# A nanobody interface on the ClpL ATP-binding subunit

## The target and its site

The target is the ATP-dependent Clp protease ATP-binding subunit ClpL from Streptococcus, in a 126-residue stretch that may be a single domain. The binder is a nanobody of 123 residues. All structures and outcomes here are computed, and no experiment has tested them; whether any of these designs really binds is unknown.

Target sequence: MTEDADKPELMDRLKPFFRPEFLNRFNAVIEFSHLTKEDLSKIVDLMLAEVNQTLAKKDIDLVVSQAAKDYITEEGYDEVMGVRPLRRVVEQEIRDKVTDFHLDHLDAKHLEADMEDGGLVIREKA

Starting binder sequence: QVQLVESGGGLVQAGGSLRLSCAASGATGGILLTTWFRQAPGKEREFVAAVDALYDSTTYLPSVKGRFTISRDNAKNTVYLQMSSLKPEDTAVYYCGGVDIDNIGTGRGVDYWGQGTQVTVSS

In silico complex, binder last:
């Protein structure tokens, strides 16, 4: 059964009511091939904010450097899959690594994700 | 497993105001677009307003522009629809909808719907 293969029904109903600027960004979010690097960066920020909401429940804060954000952005976008790999990249590079670090450093509360030697690392913020 | 819950509906006199709330719970960090739709008895569901999470850009049904304002409060994971200068024609069940990043490009449209909140505007 073809599930809404003819463009989202919502998009067809919304076109008469949207400003062109909003449609361009809405279309970019909906259709993978139109996302700018700025769009991707903002999507990464949304996902990292969700991670921080979860960590805040454990009294932990995580600061992610711009270099680490750029790395996540590059790894999380695929020409074919669009932004679908992004959740997996955030899970692997942030959630898993923070969990591993926390297990070894139970008292650390102020963490930083940064780039070292081409890889993303978690450390306690000085 | 995002859940959307609308609130704030009720009975109001023409010219009055109401503020609707759409509270989101679950894995809400992937919601890129939050919308309001409404459905009057015997009519199709129609778009009212939307706000995106990337740029906070808004858009409105022309007949409500200037009377309704959509806004986001990220700290509360809540989107509001402030309705002013209400008219009997605004009477409807108002539904909150969300479009998720995981479903971009699938053609599914709105991924999450709330149960709706009734707004009744008397003459």
């Amino acid at each position: 059964m073809t599930e809404d293969a003819d463009k989202p029904e919502l998009m067809d109903r919304l076109k008469p009511f949207f400003r062109p600027e909003f449609l361009n960004r809405f279309n970019a979010v909906i259709e993978f091939s139109h996302l700018t690097k700025e769009d991707l960066s903002k999507i990464v920020d949304l996902m990292l904010a969700e991670v921080n909401q979860t960590l805040a429940k454990k009294d932990i804060d995580l600061v992610v450097s711009q270099a680490a954000k750029d790395y996540i952005t590059e790894e999380g976008y695929d020409e074919v899959m669009g932004v679908r790999p992004l959740r997996r990249v955030v899970e692997q590079e942030i959630r898993d690594k923070v969990t591993d670090f926390h297990l070894d450093h139970l008292d650390a509360k102020h963490l930083e994700a940064d780039m070292e030697d081409g890889g993303l690392v978690i450390r306690e913020k000085a | 497993q995002v859940q959307l819950v609308e609130s704030g509906g009720g009975l109001v006199q023409a010219g009055g105001s109401l503020r609707l709330s759409c509270a989101a719970s679950g894995a809400t960090g992937g919601i890129l677009l939050t919308t309001w739709f409404r459905q009057a008895p015997g009519k199709e569901r129609e778009f009212v307003a939307a706000v995106d999470a990337l740029y906070d850009s808004t858009t409105y049904l022309p007949s409500v522009k200037g009377r309704f304002t959509i806004s986001r409060d990220n700290a509360k994971n809540t989107v509001y629809l402030q309705m002013s200068s209400l008219k009997p024609e605004d009477t409807a069940v108002y539904y909150c909808g969300g479009v998720d990043i995981d479903n971009i490009g699938t053609g599914r449209g709105v991924d999450y719907w709330g149960q709706g909140t009734q707004v009744t505007v008397s003459s």

The target's site is mostly helical. Its center is greasy, with Leu10, Leu14, Phe17, Phe22, Phe26, Val29, Ile43 and Met47, and charged residues such as Arg25, Asp39, Lys42, Glu50, Arg87 and Arg95 lie among and around these. In the starting pose, the binder's framework residue Phe47 rests on target Phe17 and Phe18. From CDR2, binder Tyr55 hydrogen-bonds to target Asp39, while in CDR3 binder Ile101 meets target Ile43 and Met47.

## CDR1 and CDR2 on the helices

The first candidate carries G29A in CDR1 and Y55F in CDR2, and it is a poorer predicted binder than the parent, which stays unchanged. In the parent, binder Gly29 only grazes target Leu46 and Glu50, while binder Tyr55 lies over target Arg25, Glu38, Asp39 and Lys42. The variant has no reliable predicted placement, so its contacts cannot be read. A likely factor is that phenylalanine lacks the hydroxyl needed for the bond to target Asp39.

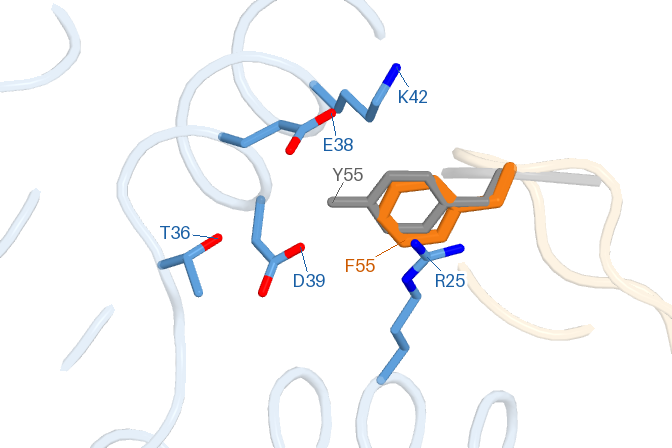
Close-up of Y55F laid onto the earlier design's pose, with the old side chain gray, the new one orange and target residues, including Arg25, Asp39 and Lys42, blue. Dashes in these pictures mark polar contacts in a single prediction; some don't hold up in repeat predictions, and the text doesn't count them.

The next candidate combines two CDR2 replacements, L54V and S57E. It too is predicted to impair binding, and the parent stands. Binder Leu54 sits on target Lys42 and Ile43, and binder Ser57 on target Phe22. Again the model settles on no dependable pose; glutamate's charge probably suits the greasy surface of Phe22 badly.

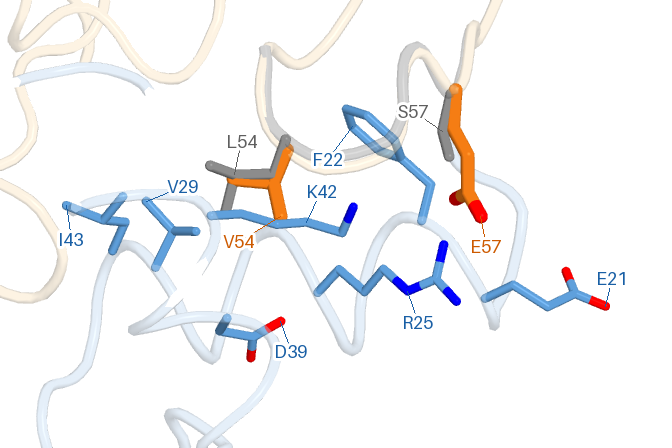
Close-up of L54V and S57E laid onto the earlier design's pose, with target residues including Phe22, Lys42 and Ile43.

## CDR3 and its neighbors

G29Y in CDR1 and G109W in CDR3 come together in the next candidate, a far better predicted binder that becomes the parent. Where the glycines made only slight contact, binder Tyr29 now lies against target Met47, Arg87 and Val90, and binder Trp109 covers target Leu10, Met11, Leu14, Leu23, Phe26, Asn27 and Ile30. The pose shifts, and the salt bridge from binder Asp100 to target Arg87 is lost. Large aromatic side chains plausibly suit this greasy surface, but the pair does not show how the gain divides.

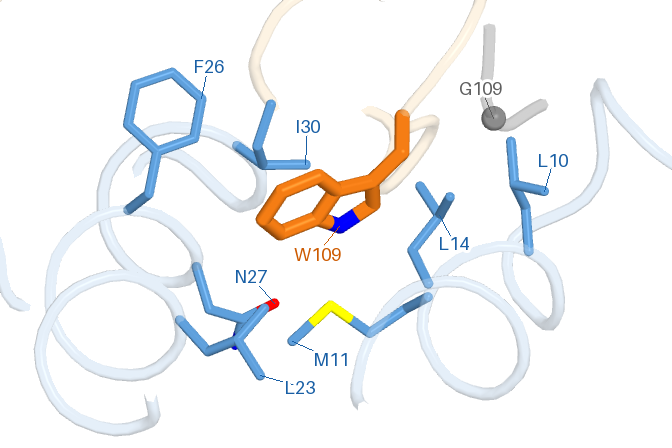
Close-up of G109W, with target residues including Leu10, Leu14, Phe26 and Ile30.

A53K in CDR2 and I104L in CDR3 follow, and this candidate is predicted to improve binding, so both replacements are carried forward. Binder Lys53 keeps the contact with target Leu46 and adds a salt bridge to target Glu50, a natural match of opposite charges. Binder Leu104 stays against target Phe32, Ile43 and Val83, gains Val29, and forms a backbone-to-backbone hydrogen bond with Val83. Credit again belongs to the pair.

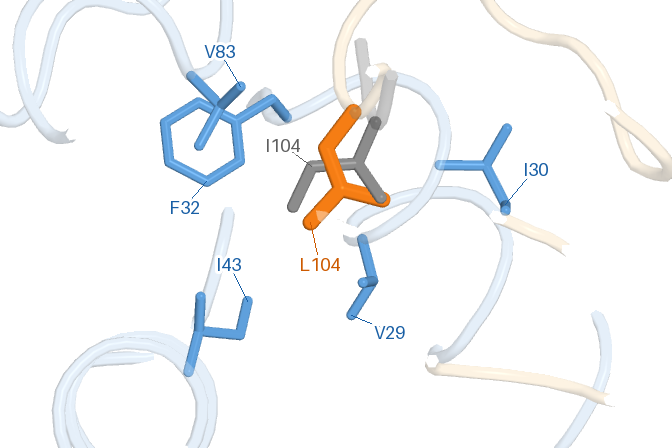
Close-up of I104L, with target residues Val29, Ile30, Phe32, Ile43 and Val83.

With Y29A and R108D, the candidate is a far poorer predicted binder, and the parent is kept. Binder Tyr29 had touched target Met47, Arg87 and Val90 and hydrogen-bonded to Arg95. Ala29 instead meets target Leu46, Met47 and Glu50, with its backbone bonding to Glu50, in a different pose. Binder Arg108 had only brushed target Ile30, and Asp108 holds no steady contact. The smaller side chain at 29 may cost surface coverage, though the second replacement clouds the comparison.

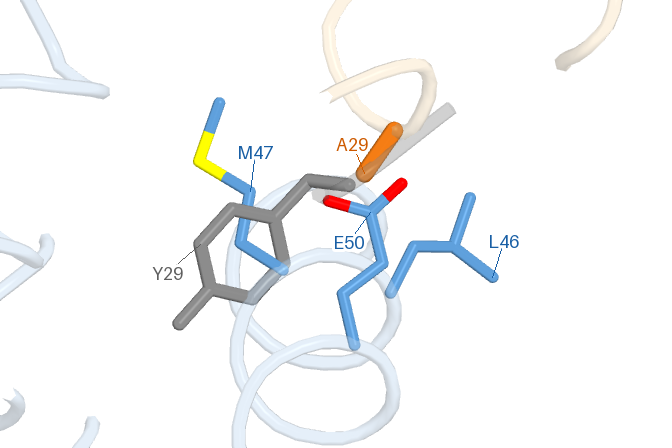
Close-up of Y29A, the old binder laid onto the new pose, with target residues Leu46, Met47 and Glu50.

L33F in CDR1 and V110T in CDR3 give another far poorer predicted binder, leaving the parent in place. Binder Phe33 still covers target Phe26 and even adds Val29. Binder Thr110, however, gives up the parent valine's contact with target Leu10 and merely grazes Lys7. Threonine's polarity may fit poorly beside Leu10, but the contacts do not fully explain so large a drop.

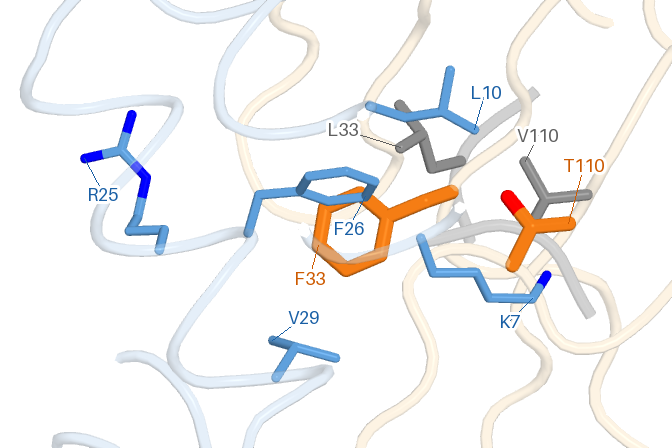
Close-up of L33F and V110T, with target residues including Lys7, Leu10, Phe26 and Val29.

The candidate with L33G and L104D is likewise predicted to impair binding greatly, and neither replacement is kept. In the parent, binder Leu33 rests on target Phe26, and binder Leu104 sits among target Val29, Phe32, Ile43 and Val83. No trustworthy pose emerges for the variant. Aspartate would place a charge in that hydrophobic setting, a probable penalty.

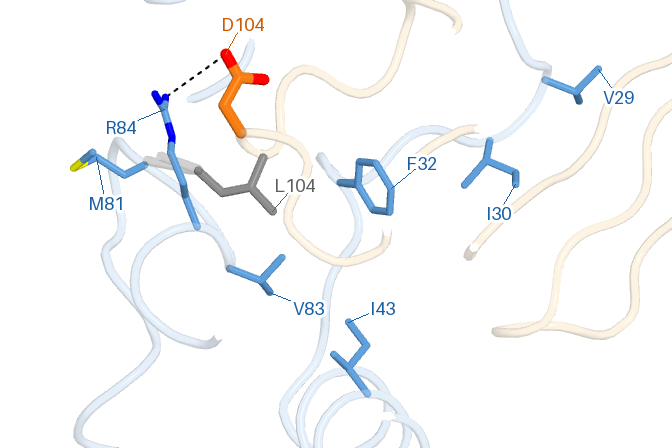
Close-up of L104D, with target residues including Val29, Phe32, Ile43 and Val83.

## The center of CDR2 and the start of CDR1

L54I and Y55L alter adjacent CDR2 positions, and the result is a far poorer predicted binder; the parent remains. Binder Leu54 had contacted target Phe26, Val29, Asp39 and Lys42, while binder Tyr55 had covered Phe22, Arg25 and Phe26 and hydrogen-bonded to Asp39. The variant's placement is too uncertain to interpret. Leucine at 55 cannot supply the tyrosine's hydroxyl, which may contribute.

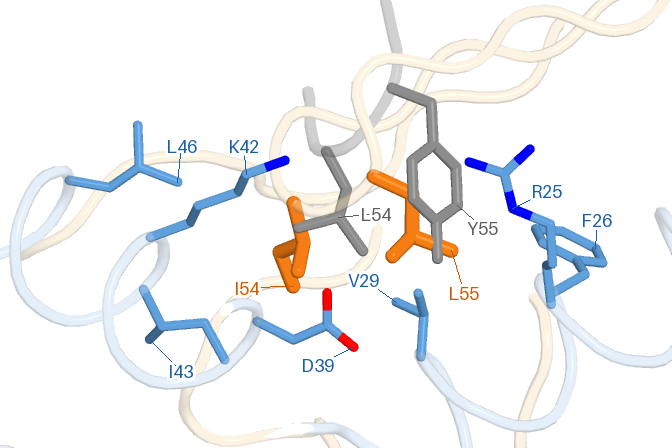
Close-up of Y55L and L54I, with target residues including Phe26, Val29, Asp39 and Lys42.

Next, Y29A is paired with W109G, and binding is predicted to be much impaired, so the parent holds. Binder Ala29 makes the same contacts with target Leu46, Met47 and Glu50 as in the earlier Y29A candidate, again in a different pose. Binder Gly109 has no lasting target contact, whereas Trp109 had spanned Leu10, Leu14, Leu23, Phe26, Asn27 and Ile30 and hydrogen-bonded to Asn27. Losing two large aromatic side chains at once plausibly strips away much hydrophobic contact.

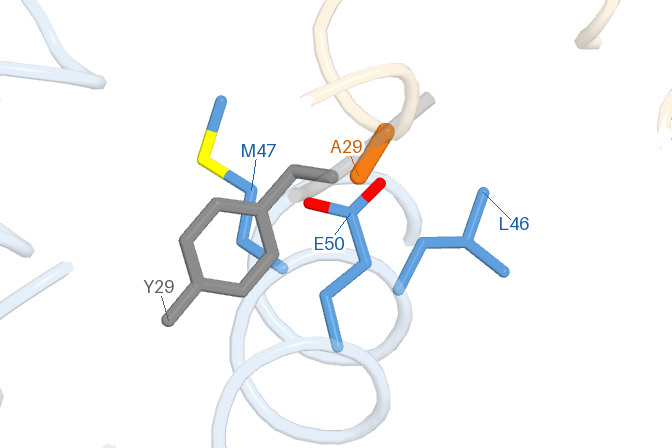
Close-up of Y29A, the old binder laid onto the new pose beside target residues Leu46, Met47 and Glu50.

Y29F and G30E, both in CDR1, make a far poorer predicted binder, and the parent carries on. Phenylalanine keeps the ring of binder Tyr29 but not the hydroxyl, so the side chain can no longer hydrogen-bond to target Arg95. Binder Gly30 lies close to target Glu50, where a new glutamate would bring like charge, a possible source of repulsion. The model offers no reliable pose to check this.

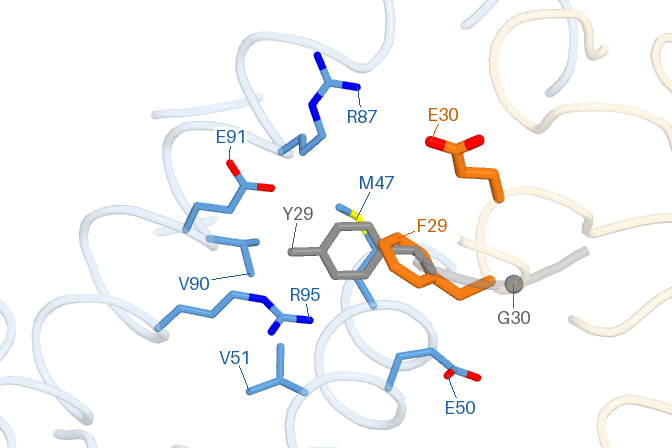
Close-up of Y29F and G30E laid onto the earlier design's pose, with target residues including Met47, Glu50, Arg87 and Arg95.

## The CDR3 turn and CDR2

G105E and R108S yield a far poorer predicted binder, and the parent is retained. Binder Glu105 gains a salt bridge with target Arg84 but loses the backbone-to-backbone hydrogen bond that Gly105 had formed with Ile30. Binder Ser108 makes only a light contact with target Phe32, and the shifted pose also drops the bond between binder Tyr29 and target Arg95. The new charge pairing evidently does not offset the combined losses in the prediction.

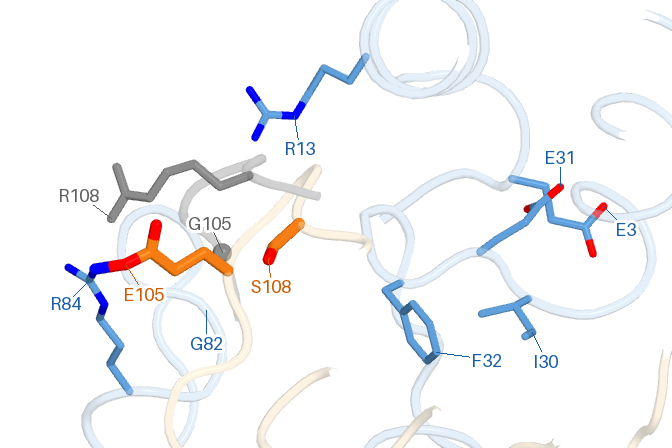
Close-up of G105E and R108S, with target residues including Ile30, Glu31, Phe32 and Arg84.

Y29A with D52E is also predicted to impair binding strongly, and the parent stays. Binder Ala29 repeats its contacts with target Leu46, Met47 and Glu50. Binder Asp52 had lain against target Phe22 and Phe26, but Glu52 only skims Val29. Although binder Asp100 regains its salt bridge with target Arg87, the outcome is still much worse. The extra length of glutamate may disturb the local fit.

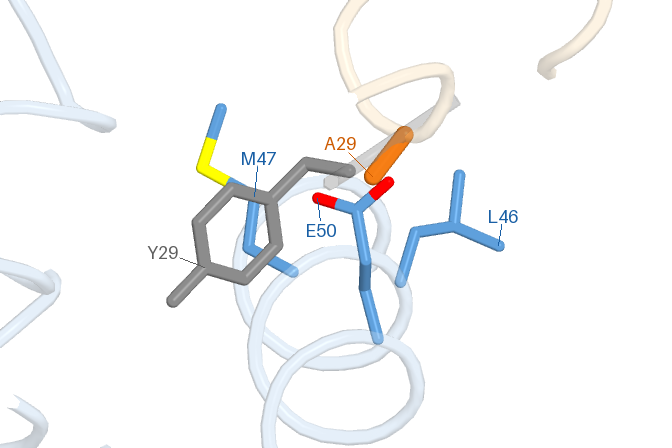
Close-up of Y29A, with the old binder laid onto the new pose and target residues Leu46, Met47 and Glu50 drawn.

Y55H and G107L together give a far poorer predicted binder, so neither is adopted. Histidine is aromatic and polar but lacks the phenol group that the parent's Tyr55 has near target Asp39, a possible handicap. Binder Gly107 only lightly touches target Lys7, Ile30 and Glu31. The variant has no dependable pose, so the part played by Leu107 stays open.

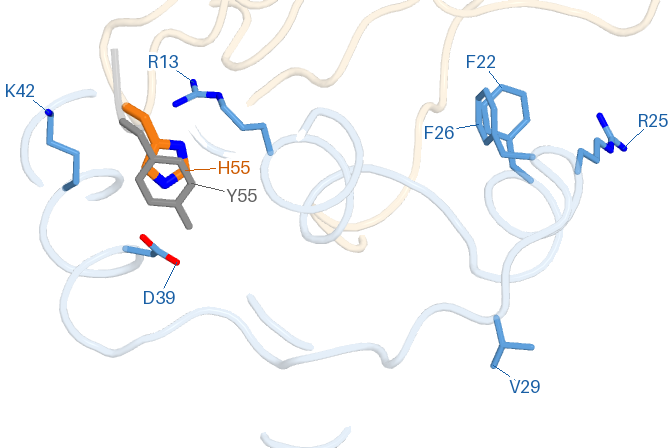
Close-up of Y55H, with target residues including Phe22, Arg25, Phe26 and Asp39.

For G107N and R108D, binding is again predicted to be far worse, and the parent persists. Binder Asn107 now rests on target Glu31, and Asp108, like the arginine before it, barely meets Ile30. Elsewhere, binder Tyr55 loses target Phe22 and binder Thr59 loses Phe17. Replacing a positive charge with a negative one near Glu31 may be unfavorable, but these modest contact changes do not account for the size of the drop.

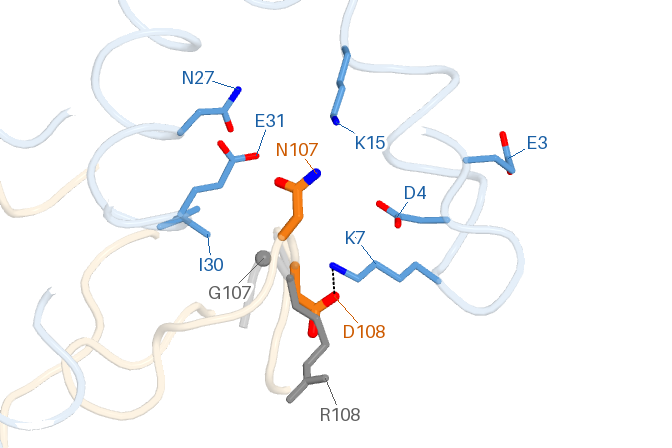
Close-up of G107N and R108D, with target residues including Lys7, Asn27, Ile30 and Glu31.

## CDR1, CDR2 and CDR3 revisited

Y29A and L104I make a far poorer predicted binder, and the parent is unchanged. Binder Ala29 again settles on target Leu46, Met47 and Glu50 in a different pose. Binder Ile104 keeps only target Phe32, losing Val29, Ile43, Val83 and the backbone bond to Val83. Leucine and isoleucine are equally greasy, so side-chain shape rather than polarity may matter at 104.

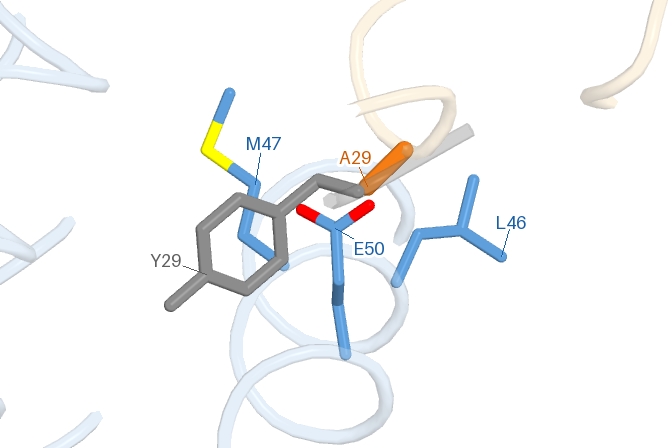
Close-up of Y29A and target residues Leu46, Met47 and Glu50, the old binder laid onto the new pose.

L104I with W109G is similarly predicted to impair binding by a wide margin, and the parent remains. Binder Ile104 moves onto target Leu35, away from its former neighbors, and Gly109 only grazes target Phe18 and Phe22. The pose shifts, though binder Asp102 and Thr106 pick up target Arg87 and Arg84. Loss of the broad tryptophan surface is a reasonable partial explanation.

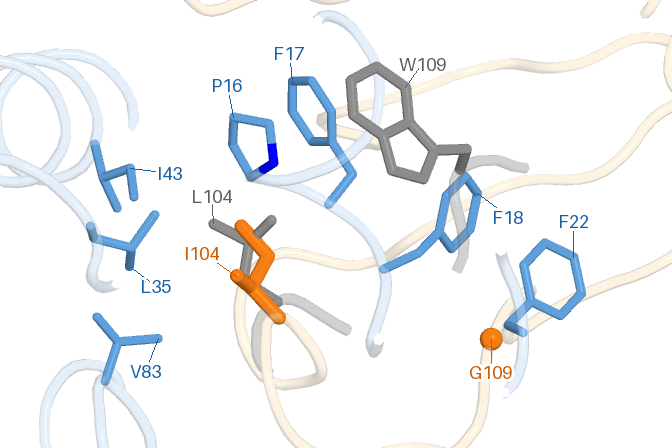
Close-up of L104I and W109G, with target residues including Phe18, Phe22, Leu35 and Val83.

T28S and L54Y produce a far poorer predicted binder, and the parent is kept. Binder Thr28 only lightly touches target Glu50 and Arg95. Tyrosine at 54 is much bulkier than the leucine that sits among target Phe26, Val29, Asp39 and Lys42, and may not fit there. Without a reliable pose, the contacts cannot settle the matter.

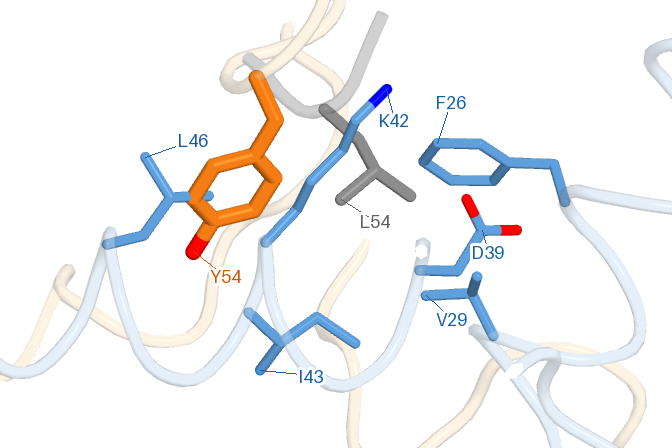
Close-up of L54Y laid onto the earlier design's pose, with target residues including Phe26, Val29, Asp39 and Lys42.

## The complete design

The best design overall is the parent carrying G29Y, G109W, A53K and I104L. It is a far better predicted binder than the starting design, with a confidently predicted interface.

Final binder sequence: QVQLVESGGGLVQAGGSLRLSCAASGATYGILLTTWFRQAPGKEREFVAAVDKLYDSTTYLPSVKGRFTISRDNAKNTVYLQMSSLKPEDTAVYYCGGVDIDNLGTGRWVDYWGQGTQVTVSS

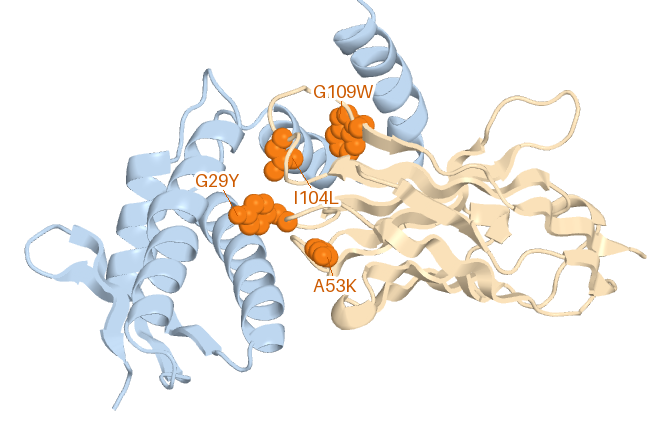
The whole final complex, with the target pale blue, the binder pale orange and the side chains that differ from the start shown as orange spheres.

## What this target wants from a binder

The predictions favor broad hydrophobic coverage of the target's helices, tied down by a few polar contacts. In CDR3, they favor tryptophan at 109 over target Leu10, Leu14 and Phe26, and leucine at 104 among Val29, Phe32, Ile43 and Val83. In CDR1, they favor tyrosine at 29, whose ring covers Met47 and Val90 and whose hydroxyl can reach Arg95. In CDR2, lysine at 53 suits target Glu50, tyrosine at 55 pairs with Asp39, and leucine at 54 fares better than the valine, isoleucine or tyrosine candidates.

The predictions disfavor candidates that shrink 29 or 109, put a charge at 104, or replace leucine at 33 with phenylalanine or glycine. Gly105, Gly107 and Arg108 are also best left alone, although the contacts explain little of why at 107 and 108. Because every candidate changes two positions, these preferences are leads rather than isolated effects; single replacements would test them more cleanly.